# Mutating a nanobody against the SUMO protein smt3

The target was the SUMO protein smt3 from Cladophialophora, or possibly one domain of it.

Target sequence: MDDTPAHPDGEGAQQGDVTSRRISIVVKDGHNEVHFKVKGTTKLAKVMDRFCESQGKNPATVRFGIDGERIRPDQTPDDLDMEDGDIIEMTEEQIGGCEQ

Starting nanobody, numbered sequentially along the chain: EVQLVESGGGVVQPGGSLRLSCAASGSILEKDIMAWYRQAPGKQRELVALIINVGFTYSADSVKGRFTISRVNAKDTVYLQMNSLRPEDTALYYCYMYQDNPPIDEEYWGQGTLVTVSS

This is the structural model for those sequences.
Amino acid sequence: MDDTPAHPDGEGAQQGDVTSRRISIVVKDGHNEVHFKVKGTTKLAKVMDRFCESQGKNPATVRFGIDGERIRPDQTPDDLDMEDGDIIEMTEEQIGGCEQ
Amino acid sequence: EVQLVESGGGVVQPGGSLRLSCAASGSILEKDIMAWYRQAPGKQRELVALIINVGFTYSADSVKGRFTISRVNAKDTVYLQMNSLRPEDTALYYCYMYQDNPPIDEEYWGQGTLVTVSS
């Protein structure tokens, strides 16, 4: 019985590394930016919530997007093919006929 | 470890209202994501509404202004208030919970509650 080569057995190399695939993303609101370290599988709702809390924003008054496309809170960086340094933009929600 | 039990589905006329409830049998933490998804026959499941704590909410554009997700702090219960219902809202509605608990993220799904809006 040899226990020395424990890693060659099957799918053991699949994962146990909970820190793999972490990326740094940036959220900007035109005045401030905040960096978040997240997993590729992190729901972006977490990032949106933390940004709103840190900036004192009501989530109902803002929206988040990448390259002009609105993102959903149940999406992940992997869903959007995001890379390290990618930017999410927060903008004000449109209210009535008044846009700025 | 957590079980989600939906209730409140049923048959309503167009323009009617329903309130769906989702009770968790385990703890719901302030940072847990709670959501409602729906799936109509022959269609993919879609996000309807999402809540983190009482301060962060989201509703899909197709239901915005008509559906409101909420949470009652002391009851570990999430609600979906559905107003101005339309036939296209007919679907099986699922409660969903996501816990970002290192080292393993956990997802929980309810069994679904059927909403039928008769035309």

Every structure and outcome here reflects a computational prediction of the interface, not a lab measurement.

## Q99R/P103R

Introducing Q99R/P103R into the binder increased its predicted affinity. In CDR3, position 99 had no steady target contact before or after, while position 103 went from grazing target V18 to grazing target D17, T19 and S20. Binder N101 also gained a backbone hydrogen bond to target K39. Removing a proline may have let the loop settle differently, but neither mutation was tested alone. This variant became the parent sequence.

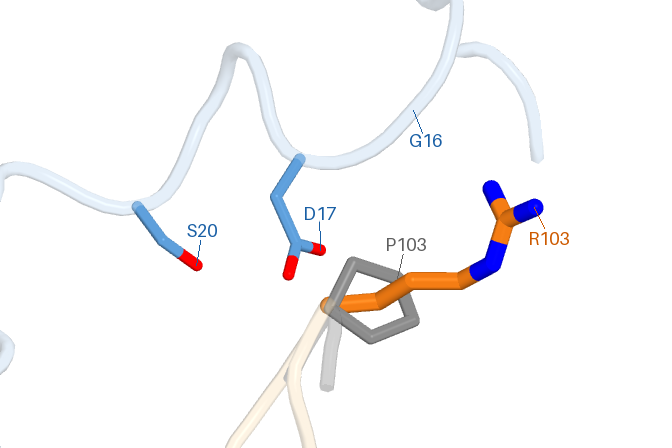
P103R near target G16, D17 and S20, with the old binder laid onto the new pose (old side chain gray, new one orange, target residues blue). Throughout, dashed lines are the polar contacts of just the one model drawn; the text goes by what most predictions agree on, which may be fewer bonds.

## F56R/Y58M

For F56R/Y58M, in CDR2, predicted binding worsened sharply. Binder F56 had rested against target A45, M48, D49 and P59, whereas arginine made only a salt bridge to D49. Methionine at 58 kept the tyrosine's contact with target P73 and spread onto the vacated patch. A flexible chain and an exposed ion pair were probably poor substitutes for two aromatic rings on this largely nonpolar surface. Both mutations were dropped.

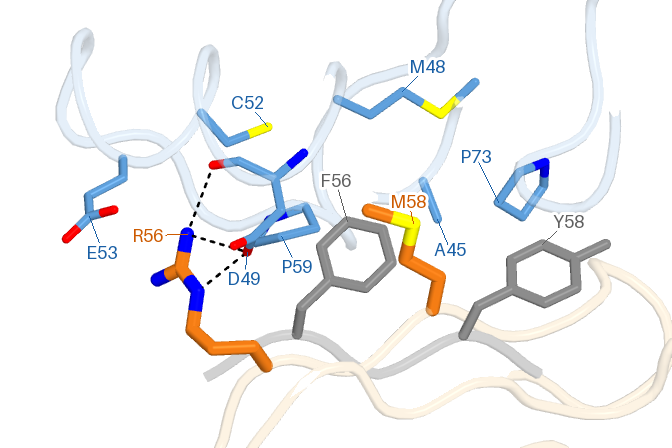
F56R/Y58M with target A45, M48, D49, P59 and P73.

## Y58L/R103K

The model suggested that Y58L/R103K strongly hindered recognition of the target. Leucine at binder position 58 still lay against target P73 and added P59, while lysine at 103 lost the arginine's light contacts with target D17, T19 and S20. These small changes hardly explained so large a drop, although aromatic rings often stack well on proline. The parent sequence stayed.

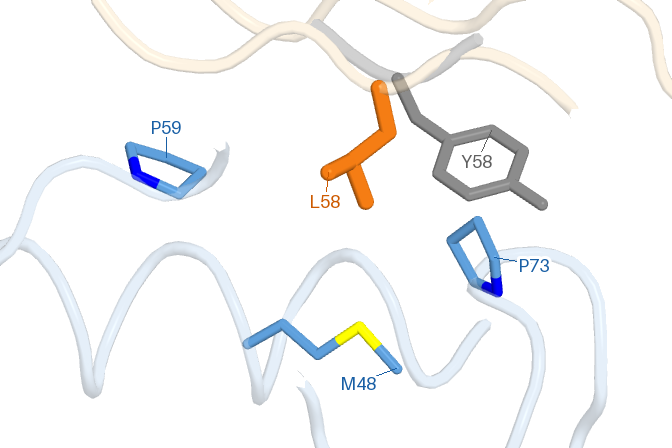
Y58L with target M48, P59 and P73.

## I104R/E107D

When I104R/E107D was applied to CDR3, predicted binding stayed about flat. Binder I104 had no steady contact, and arginine only brushed target G16. The shorter aspartate at 107 lost the glutamate's salt bridge to target K43, so that bridge appeared dispensable, unless the arginine compensated. Neither mutation was kept.

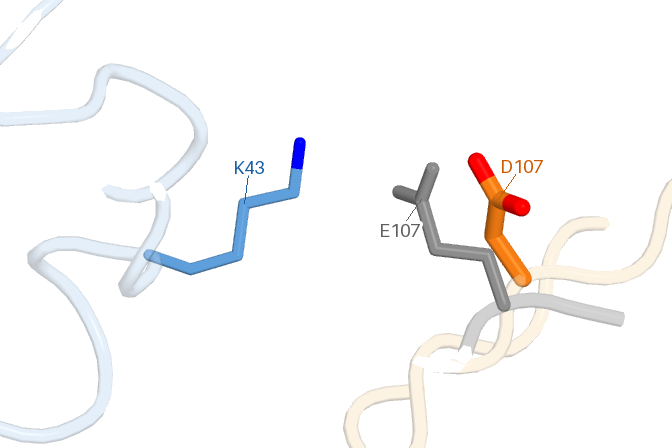
E107D beside target K43.

## K31Y/D100I

The K31Y/D100I variant fell far below the parent sequence in predicted binding. In CDR1, tyrosine lost the backbone hydrogen bond between binder K31 and target K46. In CDR3, isoleucine traded a salt bridge with target K39 for packing against target K43 and K46.

The pose shifted, breaking the contacts of binder I33, Y37 and F56 with target K46, D74 and M48, respectively. Removing an acid from among these lysines plausibly contributed. The variant was discarded.

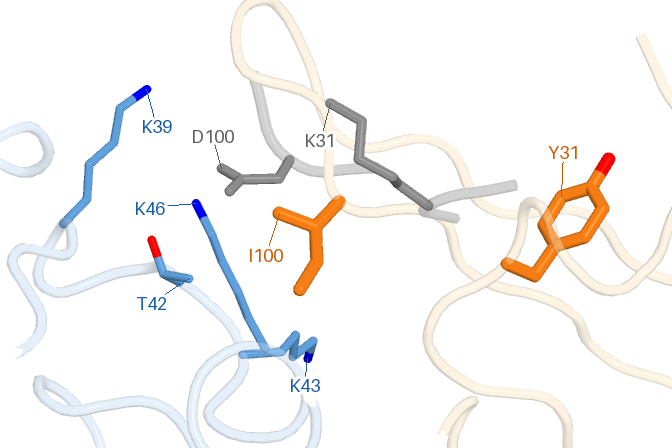
K31Y/D100I with target K39, T42, K43 and K46.

## Y98T/R103T

The predicted effect of Y98T/R103T on target engagement was a large reduction. Binder Y98, in CDR3, had hydrogen-bonded to the backbone of target T41 and leaned on target K43, which threonine scarcely reached. Position 103 moved its faint contacts to target R22 and K39, and binder K31 lost its bond to target K46. Threonine was probably too short for the tyrosine's two jobs. The parent sequence was retained.

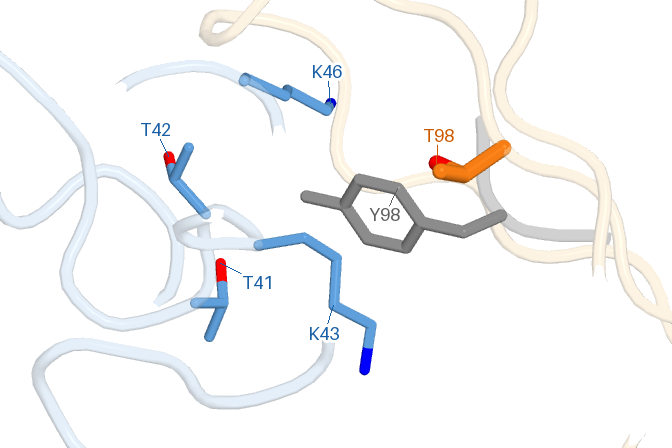
Y98T with target T41, T42, K43 and K46.

## I52L/T57I

Introducing I52L/T57I into CDR2 raised the predicted affinity. Leucine at 52 kept the contact with target D49 but gave up A45, and position 57 had no steady contact either way. Nearby, binder F56 gained target P73 while binder L50 lost target A45. This looked like a repacking of the hydrophobic cluster, though the contacts did not show why it helped. Both mutations entered the parent sequence.

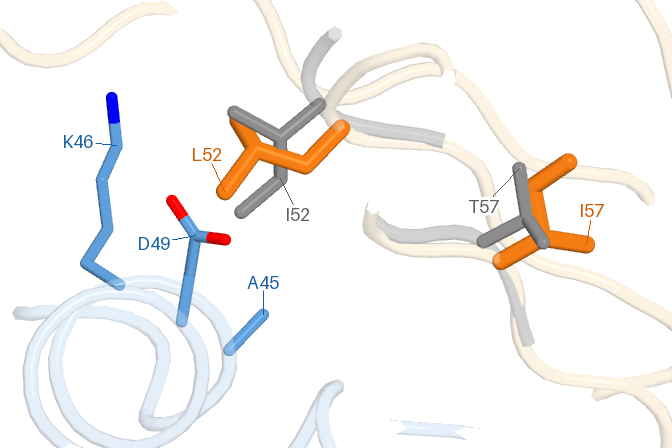
I52L/T57I with target A45, K46 and D49.

## G55S/P102E

With G55S/P102E, predicted binding improved. Serine at 55, in CDR2, only grazed target P59, as glycine had. In CDR3, P102 had brushed target K39, but glutamate formed a salt bridge with R22 on a target strand. Binder Y98 also gained a hydrogen bond to the backbone of target K43. An acid facing this basic surface was a plausible explanation, though the serine's share was unknown. The variant became the new parent sequence.

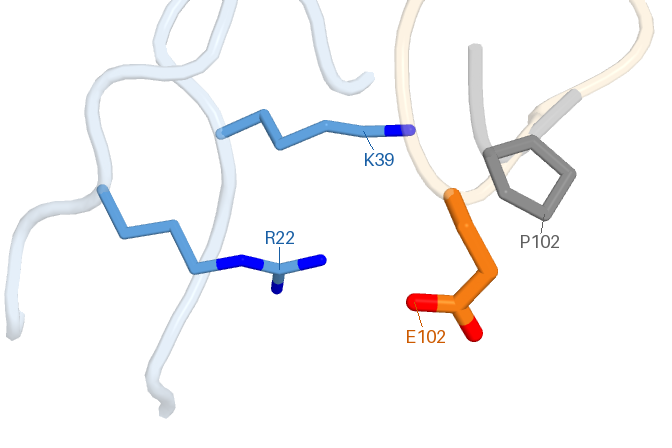
P102E with target R22 and K39.

## D100Y/N101Q

The model suggested that D100Y/N101Q severely impaired recognition. Binder D100 by now made only light contact with target K39 and K46, and tyrosine packed against K39 instead. Glutamine at 101 lost the backbone hydrogen bond to that lysine, the pose shifted, and binder L52 lost a contact it had acquired with target K46. Lost negative charge, a displaced loop, or both could have been responsible. The variant was set aside.

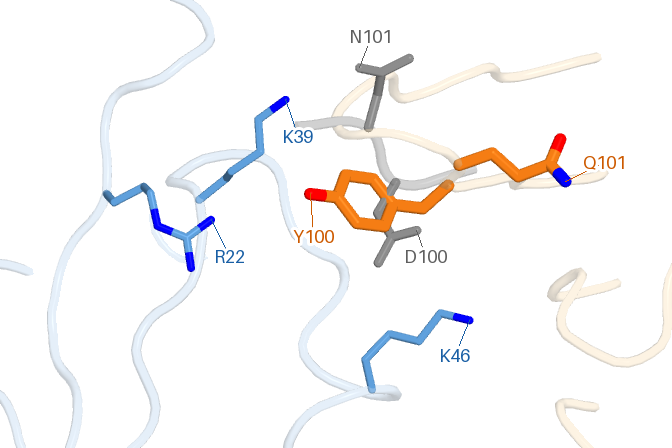
D100Y/N101Q with target R22, K39 and K46.

## L50F/D105F

When L50F/D105F was applied, predicted binding went down steeply. Phenylalanine at 50, in CDR2, kept the leucine's contacts with target P73 and D74 and added A45. In CDR3, D105 had made a salt bridge to target K39 and a hydrogen bond to target T41, while phenylalanine merely lay against T41. Extra nonpolar contact apparently could not replace those polar bonds, and the ring at 50 may also have crowded the interface. Neither was kept.

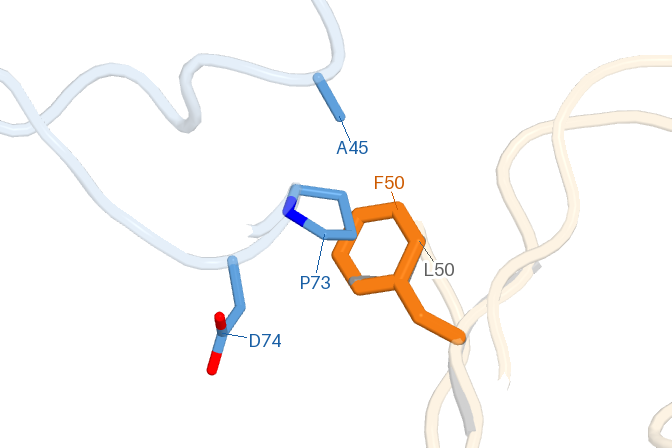
L50F with target A45, P73 and D74, the old binder laid onto the new pose.

## M34L/D100E

M34L/D100E roughly matched the parent sequence in predicted binding. Position 34, in CDR1, had no steady contact as either residue. The longer glutamate at binder position 100 turned light contacts into salt bridges with target K39, K46 and R50, and packed against K46. Keeping the charge seemed tolerable, but the added bridges brought no net gain, perhaps because exposed ion pairs compete with water. The parent sequence was unchanged.

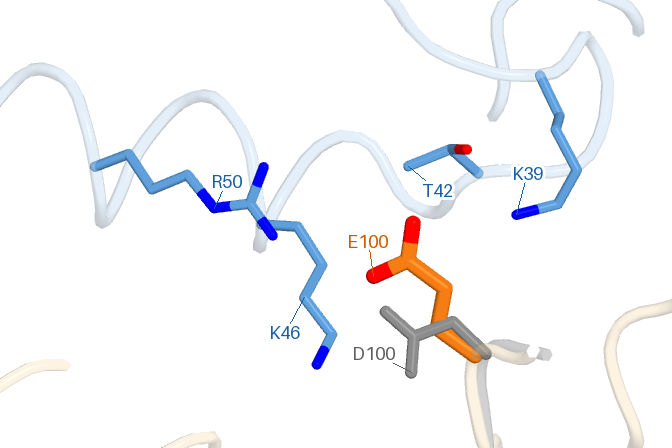
D100E with target K39, T42, K46 and R50, the old binder laid onto the new pose.

## K31H/Y58R

The computed effect of K31H/Y58R was reduced target engagement. Histidine at binder position 31 preserved the backbone hydrogen bond to target K46. Arginine at 58 stayed against target P73 and added a hydrogen bond to the backbone of target P59. No lost contact explained the decline, though the tyrosine ring may have fitted P73 better. The variant was dropped.

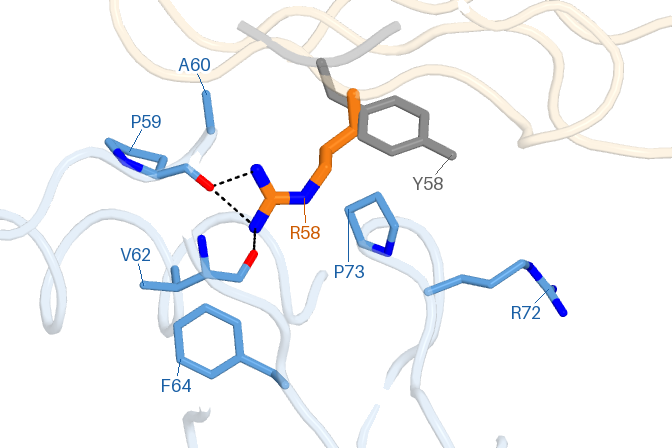
Y58R with target P59, R72 and P73.

## Y58I/I104T

Introducing Y58I/I104T lowered the predicted affinity. Isoleucine at 58 contacted target P59 as well as P73, and binder D61 formed a salt bridge with target R70. Binder I104, which had come to rest on target G16, gave way to a threonine that only skimmed target T19 and K39. Losing either that packing or the aromatic ring could have outweighed the gains. The parent sequence stayed.

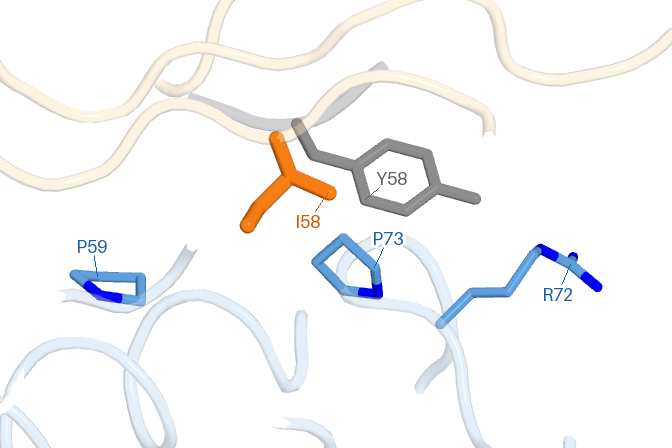
Y58I with target P59, R72 and P73.

## Y58R/E102R

For Y58R/E102R, predicted binding worsened. Arginine at 58 again touched target P73 and bonded to the backbone of target P59, and binder L47 gained contact with P73. The charge reversal at 102 replaced the salt bridge to target R22 with a backbone hydrogen bond. Bringing two arginines together was probably unfavorable, but the loss of Y58 confounded that reading. Neither mutation was carried forward.

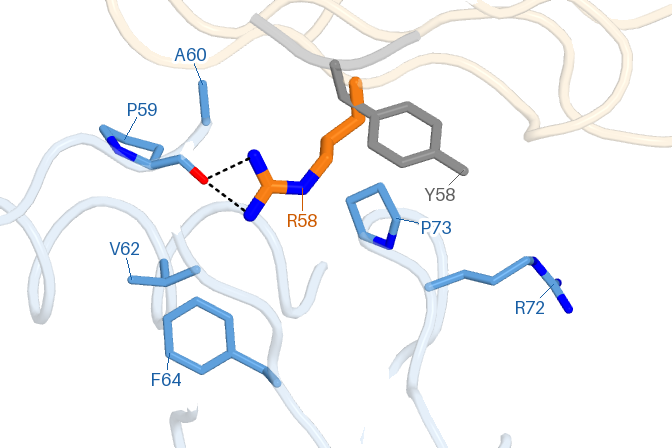
Y58R with target P59, F64, R72 and P73.

## L50V/Y98T

The model suggested that L50V/Y98T greatly hindered recognition, and it could not place the binder with confidence. Binder L50 had packed against target P73 and D74, while Y98 had rested on target K43 and bonded to the backbones of T41 and K43. Shortening both may have removed two supports at once, but the new contacts could not be read reliably. The variant was discarded.

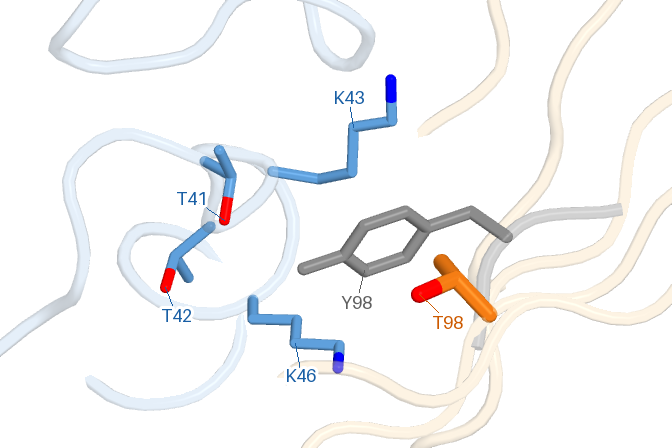
Y98T with target T41, T42, K43 and K46.

## F56I/D100Y

When F56I/D100Y was applied, predicted binding fell sharply. Isoleucine at binder position 56 kept target D49 and P59 but lost A45, M48 and P73, suggesting that it covered the patch less well than the ring. Tyrosine at 100 again replaced an acid and lay against target K39, and binder L52 again lost target K46. Either mutation could have done the damage, and neither was kept.

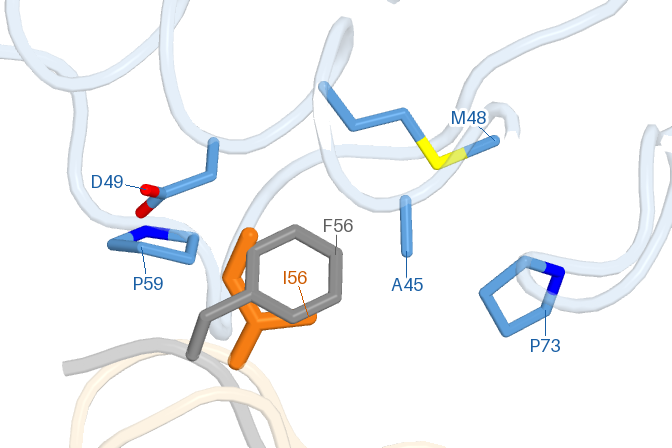
F56I with target A45, M48, D49, P59 and P73.

## The best design and what the predictions favored

The best design carried I52L/G55S/T57I/Q99R/P102E/P103R. Its predicted binding was far better than that of the starting nanobody, and its interface was modelled with confidence.

Final sequence: EVQLVESGGGVVQPGGSLRLSCAASGSILEKDIMAWYRQAPGKQRELVALILNVSFIYSADSVKGRFTISRVNAKDTVYLQMNSLRPEDTALYYCYMYRDNERIDEEYWGQGTLVTVSS

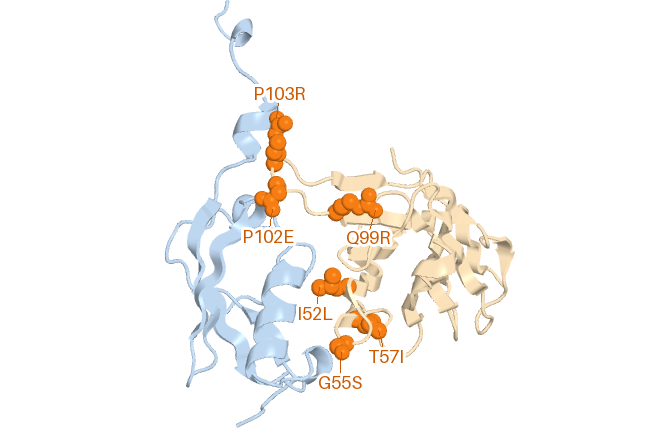
The whole final complex, with the target pale blue, the binder pale orange and side chains that differ from the start as orange spheres.

Because mutations came in pairs, every preference for a single position was an inference. On the target's largely nonpolar patch of A45, M48, P59 and P73, the predictions favored aromatic binder residues F56 and Y58. These were supported by L50 against target P73 and D74, L52 against target K46 and D49, and a hydrogen bond from binder Y37 to target D74. Every variant replacing L50, F56 or Y58 fared worse, even when it added contacts.

Along the target's basic stretch, the predictions favored acids in CDR3: E102 facing target R22, D105 facing target K39 and T41, and aspartate or glutamate at 100. They also favored binder Y98, which could both pack against target K43 and reach the target backbone, and intact backbone hydrogen bonds from binder positions 31 and 101 to target K46 and K39.

The changes they argued against were hydrophobic replacements for those acids, a positive charge opposite target R22, and loss of the aromatic rings. Extra salt bridges alone did not guarantee better predicted binding.